Q: A tryptophan sits among the strands of this site, with tyrosines and other hydrophobic residues for company. The target is a plasmid stabilization system protein from Candidatus Gottesmanbacteria, and the binder is a nanobody.

Target: MKLRFTKSFEAEYRKITRGNFQLQRKIKKQLVRLRQDLTHPSLRLHKLQSSPWWSASVDKSVRIFLIIDTDGIYVYHIGKHEDVY

Starting nanobody: EVQLLESGGGEVQPGGSLRLSCAASGFTFSSYYMSWYRQAPGKQREWVSTILSDGFTVYAESVKGRFTISRDNAKNTLYLQMSSLRAEDTAVYYCAKAAGLSSSGGRYNLGPDYWGQGTLVTVKP

In silico complex, binder last:
């Protein structure tokens, strides 16, 4: 599956990983898994009900949000699971 | 103030077609992904389709191949072309603006933050 990264994801990634090398490695590992095998158990990949969004786990607090279609995966957002605005 | 005004609903026969429109104002329309949702009587509101700011489209399985979402960023208008309509498509259809995703922010909210008042689509039995 081809991954396509949005500008939003890239900015969020840089912000959340600044000074956090362990988190950077965890995110990169999950991105590799997303390319290779969407069924990998550690992804805990699931579609959010009544929405276009899929959620993949990075760790207990950080998730990646993406849209999946026939031509690939759009990696839209990354952030903490319970972030509020 | 964000405003979303749906139009184009009405009654149709099974197999018929309708085109819904949503006039948007009060925000930078081209910067946000936009969605259609629908709600049948007595049921929860369900997602129908989303169009991203770059024009990429995604559909709920129940409407794939029958509905086409589009946008005209110059007119700040979202569209839903519906064809091959069935009785189960009867619902109030809502235009929805994505929340929280500004070009300058690291914050996000996955649900819509603004909704229109809806337009009724009735597919006759």
């Amino acid at each position: 599956m081809k991954l396509r990264f949005t500008k939003s994801f890239e900015a969020e990634y840089r912000k959340i990983t600044r000074g956090n090398f362990q988190l950077q490695r965890k995110i990169k590992k999950q991105l590799v898994r997303l390319r290779q095998d969407l069924t990998h158990p550690s992804l805990r990949l699931h579609k959010l009900q009544s929405s276009p969004w899929w959620s993949a786990s990075v760790d207990k607090s950080v998730r990646i949000f993406l849209i999946i279609d026939t031509d690939g995966i759009y990696v839209y957002h990354i952030g903490k699971h319970e972030d509020v605005y | 103030e964000v405003q979303l005004l749906e139009s184009g609903g009405g009654e149709v026969q099974p197999g018929g077609s309708l085109r819904l429109s949503c006039a948007a104002s009060g925000f930078t329309f081209s910067s946000y992904y936009m969605s259609w949702y629908r709600q049948a009587p007595g049921k929860q509101r369900e997602w129908v389709s989303t169009i991203l700011s770059d024009g990429f489209t995604v559909y709920a399985e129940s409407v794939k191949g029958r509905f086409t979402i589009s946008r005209d960023n110059a007119k700040n208008t979202l569209y839903l072309q519906m064809s091959s309509l069935r009785a189960e498509d009867t619902a109030v259809y809502y235009c929805a603006k994505a929340a929280g995703l500004s070009s300058s922010g690291g914050r996000y909210n996955l649900g819509p933050d603004y909704w229109g008042q809806g337009t009724l689509v009735t597919v006759k039995p």

How do they meet?

A: None of these binders has been made or tested, so every structure and binding effect is a prediction. Numbering is sequential along each chain, with no antibody scheme. The binder's Y33 and L110 rest against that tryptophan, target W53. Framework W47 covers target S50 to P52, CDR2 lies over target I67, D69, Y74 and Y76, and CDR3 reaches target F65, H77 and G79.

Q: What do N109→W and G111→S do in CDR3? Neither original residue has a steady contact.

A: Predicted affinity increases, and both mutations are carried forward. The pose shifts, with W109 against target H77 and S111 grazing target Y85. Binder Y33 gains a hydrogen bond to target H77, while L110 loses its backbone bond to target W53. The large indole may bury more surface, though the mutations' effects cannot be separated.

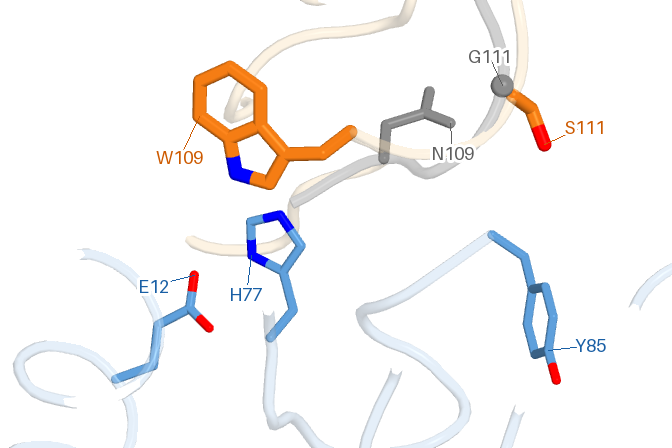
N109→W and G111→S appear with old side chains in gray, new ones in orange, and target E12, H77 and Y85 in blue. In every panel, a dashed line is a polar contact in that particular model; the discussion ignores those that don't recur across predictions.

Q: And Y33→F with L110→Y? Y33 touches target W53 and H77, and L110 lies against target W53 and F65.

A: The pair is predicted to be tolerated, with no clear gain, so it is not kept. F33 retains target W53 but lacks the hydroxyl to bond with H77, and Y110 trades target F65 for L48. A new salt bridge from binder K64 to target D69 may help offset the losses.

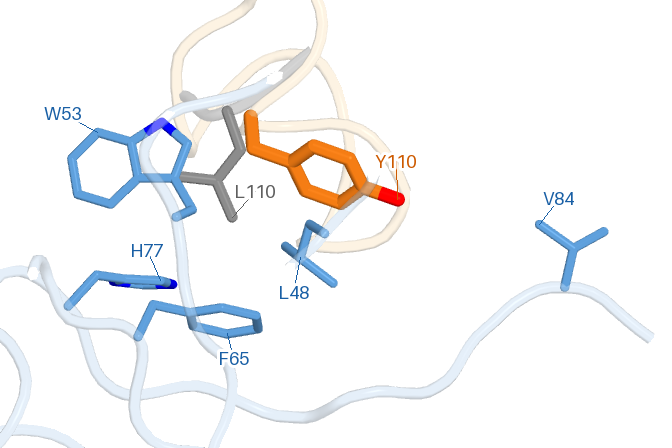
L110→Y is shown among target L48, W53, F65, H77 and V84.

Q: What about A98→P and Y108→I? A98 has no steady partner, while Y108 touches target Y85 and hydrogen-bonds to the backbone of target E82.

A: This design is expected to be a far stronger binder and becomes the best design so far. In a shifted pose, I108 nestles against target H77, G79 and V84 and makes backbone-to-backbone hydrogen bonds with target D83 and Y85. Branched isoleucine favors an extended backbone, which may suit this pairing with the target's tail. P98 makes no steady contact but could contribute by stiffening the loop.

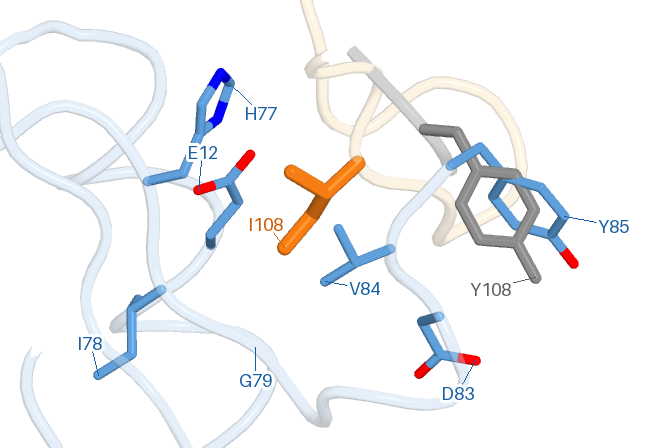
Y108→I is shown with target residues including H77, G79, D83, V84 and Y85.

Q: Suppose I108→Y restores the tyrosine at that spot, alongside G106→L, where glycine only grazes target D83?

A: Predicted affinity decreases sharply. L106 takes up a place against target F65, G79 and V84, but Y108 has no steady contact, and binder L110 loses its backbone bond to target Y85. The new hydrophobic packing apparently cannot replace the backbone pairing.

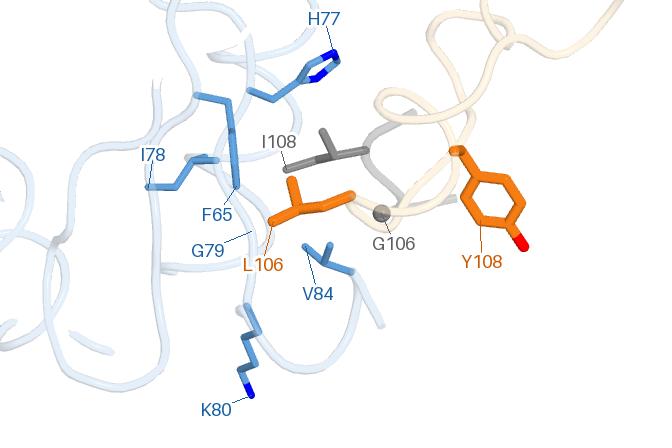
I108→Y and G106→L appear near target F65, H77, G79 and V84, with the old binder laid onto the new pose.

Q: How about F56→Y and L110→K? F56 covers target I67, D69 and Y74. L110 touches target W53, F65 and V84, with backbone bonds to W53 and Y85.

A: The combination is computed to be very unfavorable. The pose moves, and Y56 hydrogen-bonds to target D69 but leaves I67. K110 only brushes target Q49 and Y85. A charged lysine probably suits leucine's hydrophobic patch poorly, although Y56 may share the blame.

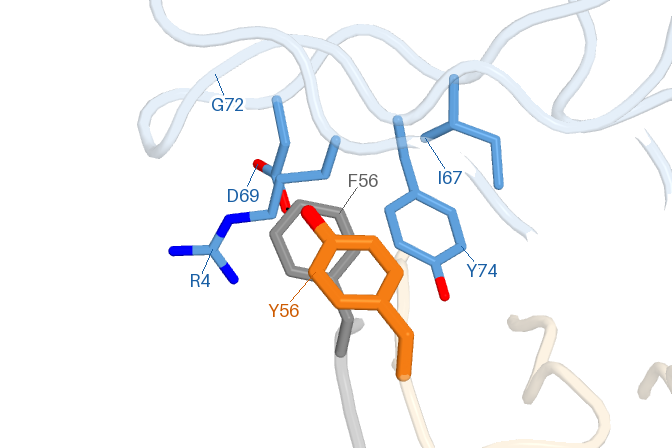
F56→Y is shown beside target R4, I67, D69, G72 and Y74.

Q: What if I108→Y comes with W109→N instead? I108 holds the target's tail, and W109 now leans on target Y85.

A: This design is predicted to bind far worse. Y108 keeps only target H77, losing the backbone bonds, and N109 skims target D83. Both designs that restore tyrosine lose the pairing at 108, suggesting that the ring fits this pose badly.

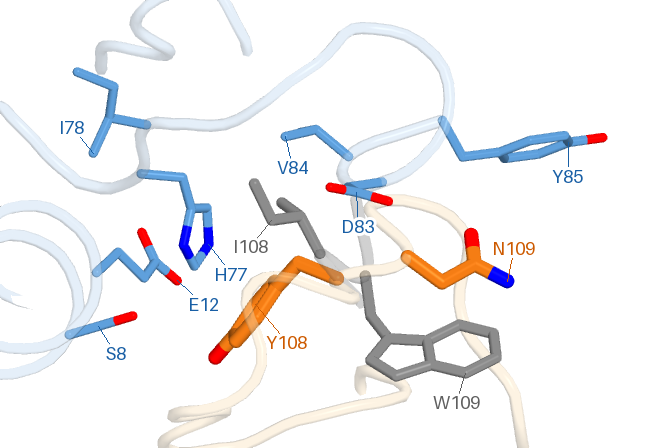
I108→Y and W109→N are shown with target residues including H77, D83, V84 and Y85.

Q: What comes of T57→N and G106→D? The old residues make only glancing contact, with target D69 and D83 respectively.

A: These mutations are predicted to be advantageous, and both join the best design so far. D106 forms a salt bridge with target K15, on a helix, while N57 still just grazes target D69. The charge pair is the likelier explanation, though it is not isolated here.

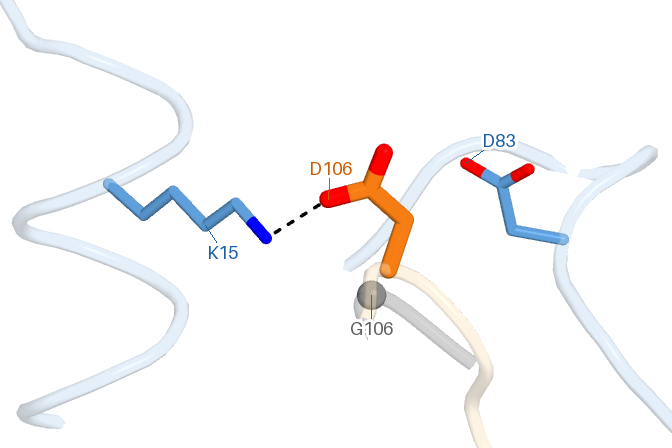
G106→D is shown next to target K15 and D83.

Q: And L52→D with I108→P? L52 rests on target Y74 and Y76, while I108 touches target H77 and V84 and pairs with the tail.

A: A much weaker binder is expected. No reliable pose emerges, so the new contacts are unknown. Proline lacks the amide hydrogen used in backbone pairing, and aspartate puts charge against aromatic rings; either could be responsible.

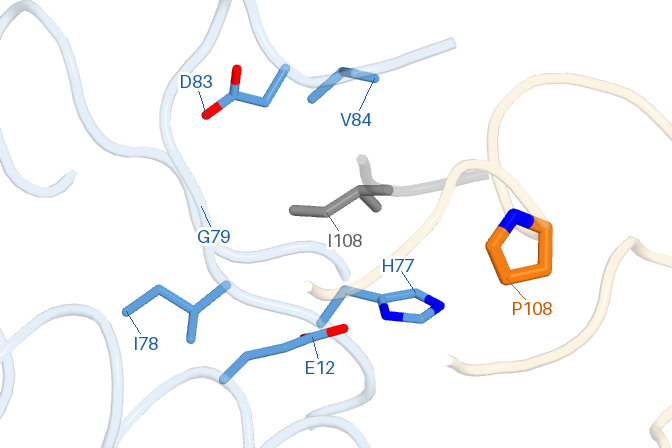
I108→P is laid onto the earlier design's pose, near target H77, G79, D83 and V84.

Q: How do Y33→N and D54→E fare? Y33 lies against target W53 and Y76, and D54 hydrogen-bonds to target Y74.

A: Predicted affinity decreases. N33 hydrogen-bonds to target Y76 but no longer covers W53, and E54 touches target T6 instead of bonding to Y74. New framework hydrogen bonds to target S50 seem insufficient to make up the difference.

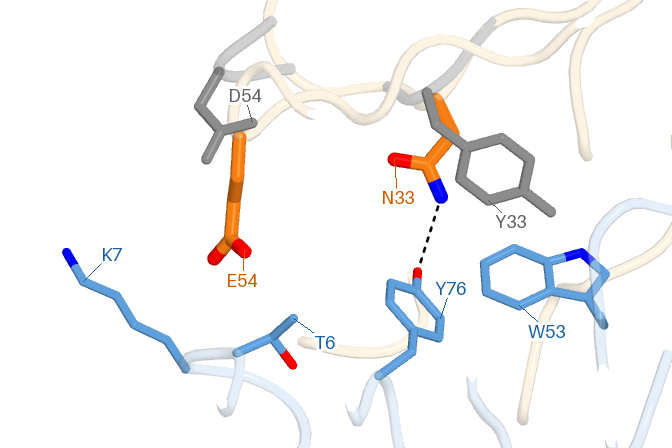
D54→E and Y33→N appear with target T6, K7, W53 and Y76, with the old binder laid onto the new pose.

Q: What about F56→T and R107→S? F56 spans target I67, D69 and Y74, and R107 lies along target Y85.

A: Together they are predicted to be severely damaging, and the binder cannot be placed with confidence. Both side chains become small and polar, which plausibly removes packing from CDR2 and CDR3 at once.

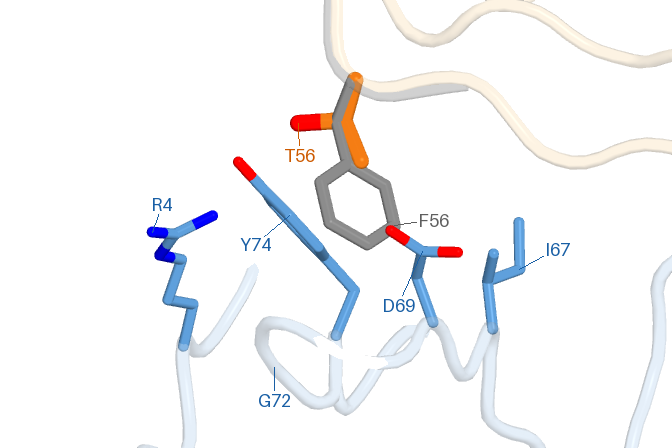
F56→T is laid onto the earlier design's pose, beside target I67, D69 and Y74.

Q: Suppose Y33→R replaces the ring on target W53 and Y76, and L101→G removes a leucine that grazes target S8?

A: That design is predicted to bind much worse, with no dependable pose. Arginine can stack on aromatic rings, but its charge may be costly to bury here. Glycine could also loosen CDR3.

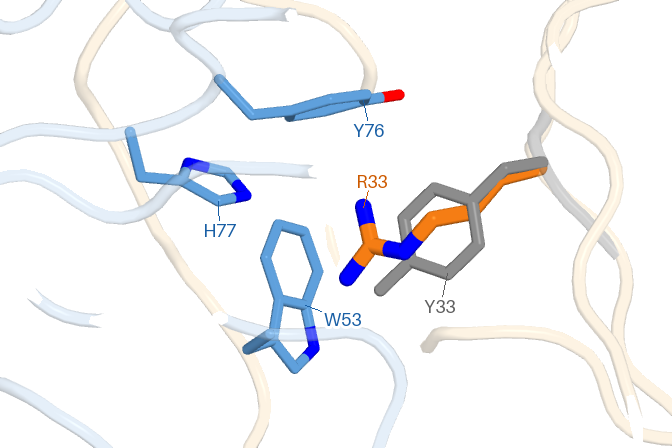
Y33→R is laid onto the earlier design's pose, with target W53, Y76 and H77.

Q: What happens with V58→L and D106→M? V58 touches target I67, and D106 has the salt bridge to target K15.

A: Predicted affinity decreases greatly, and the arrangement of the complex is uncertain. Neutral methionine cannot make the salt bridge, and leucine may crowd the space that valine fills. Their shares of the loss are unknown.

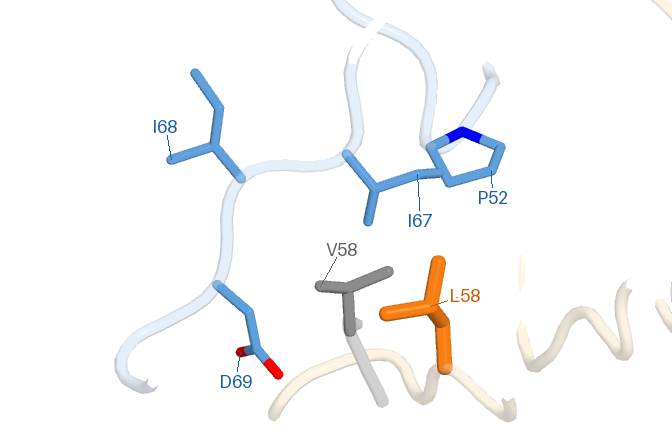
V58→L is shown with target P52, I67, I68 and D69.

Q: And Y33→S with S102→T? Y33 has its contacts with target W53 and Y76, whereas S102 has no steady partner.

A: This pair is computed to be highly unfavorable and yields no trustworthy pose. Serine is probably too small to cover those target rings. Asparagine, arginine and serine at 33 all appear in designs predicted to be weaker, while phenylalanine is tolerated. That points to a need for an aromatic ring, though each comes with another mutation.

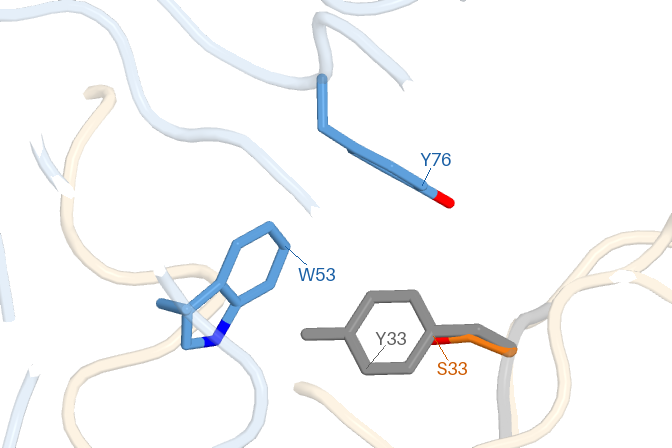
Y33→S is laid onto the earlier design's pose, beside target W53 and Y76.

Q: How about L101→H and W109→N? L101 brushes target S8, and W109 rests on target Y85.

A: Predicted affinity is about unchanged, and the best design so far stands. H101 has no steady contact, while N109 still lies against target Y85. Tryptophan at 109 thus seems dispensable in this pose, which implicates I108→Y in the earlier loss where it accompanies W109→N.

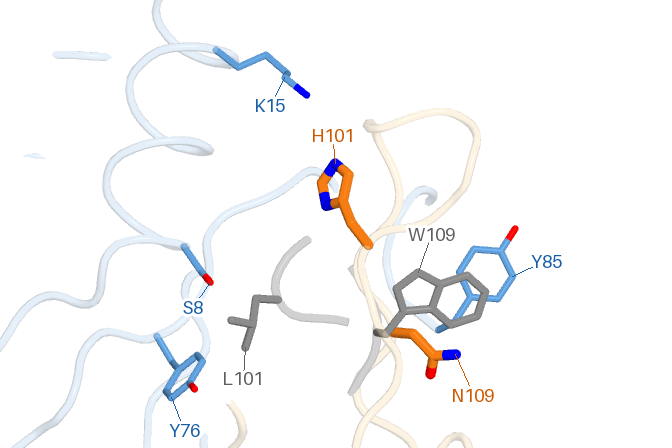
W109→N and L101→H are shown with target S8, K15, Y76 and Y85.

Q: What do D54→L and L110→P do? D54 bonds to target Y74. L110 sits among target W53, F65 and V84, with backbone bonds to W53 and Y85.

A: The result is expected to be a far weaker binder, and no clear pose is found. Leucine cannot supply aspartate's side-chain hydrogen bond, while proline removes a backbone donor and may bend CDR3 away from the target's tail.

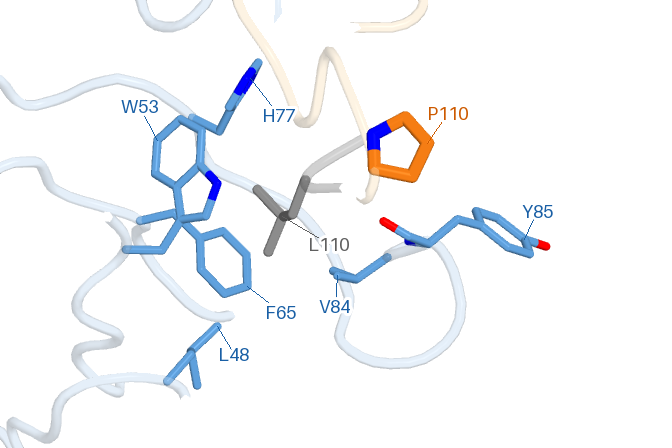
L110→P is laid onto the earlier design's pose, near target W53, F65, V84 and Y85.

Q: What if that same L110→P comes with L52→F, at the leucine touching target Y74 and Y76?

A: This too is predicted to bind far worse, again without a reliable pose. Proline is the shared feature and so the main suspect, but the bulkier phenylalanine may also fit poorly.

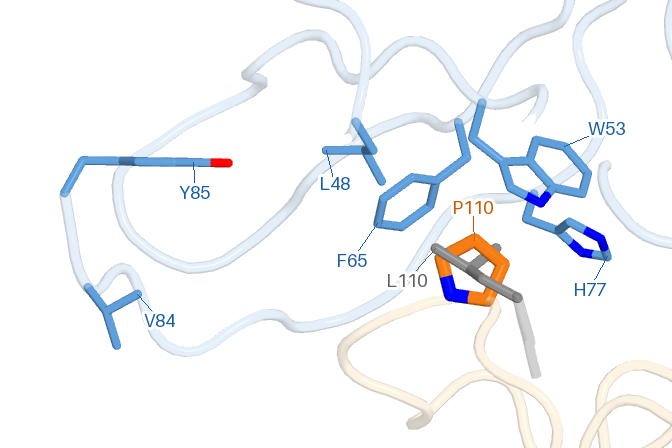
L110→P is shown among target L48, W53, F65, H77, V84 and Y85.

Q: And S104→E with D106→K? S104 has no steady contact, and D106 pairs with target K15.

A: The change is computed to be unfavorable. K106 lies against target D83, the salt bridge is gone, and E104 only skims target K15. An acid at 104 apparently does not substitute for one at 106, whose removal also accompanies the loss in the methionine design.

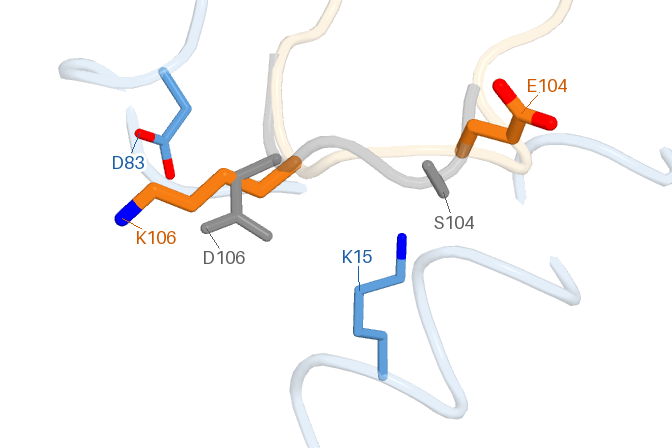
D106→K and S104→E are shown with target K15 and D83.

Q: Which design comes out best overall?

A: It is the one carrying T57→N, A98→P, G106→D, Y108→I, N109→W and G111→S. It is predicted to bind far better than the starting nanobody, and its interface is modelled with confidence.

Final nanobody: EVQLLESGGGEVQPGGSLRLSCAASGFTFSSYYMSWYRQAPGKQREWVSTILSDGFNVYAESVKGRFTISRDNAKNTLYLQMSSLRAEDTAVYYCAKPAGLSSSGDRIWLSPDYWGQGTLVTVKP

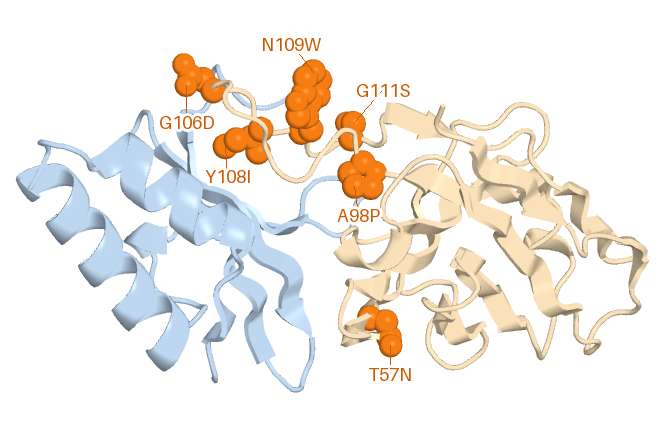
The whole final complex shows the target in pale blue and the binder in pale orange, with side chains that differ from the start as orange spheres.

Q: What does this target want from a binder?

A: The predictions favor a CDR3 that pairs its backbone with target D83 and Y85 and anchors itself with aliphatic side chains: isoleucine at 108 against target H77 and V84, and leucine at 110 against target W53, F65 and V84. They also favor an acid at 106 facing target K15. Binder positions 101 and 109 look more forgiving.

Elsewhere, the favored design keeps an aromatic ring at 33 on target W53, hydrophobic L52, F56 and V58 across target I67, Y74 and Y76, and a hydrogen bond from D54 to target Y74. Framework W47 covers target S50 to P52, though it is never varied.

Because the mutations come in pairs, these preferences are inferences. With that limit, the predictions argue against proline at 108 or 110, tyrosine at 108 in this pose, charge at 52 or 110, small polar replacements for the rings at 33 and 56, and giving up the acid at 106.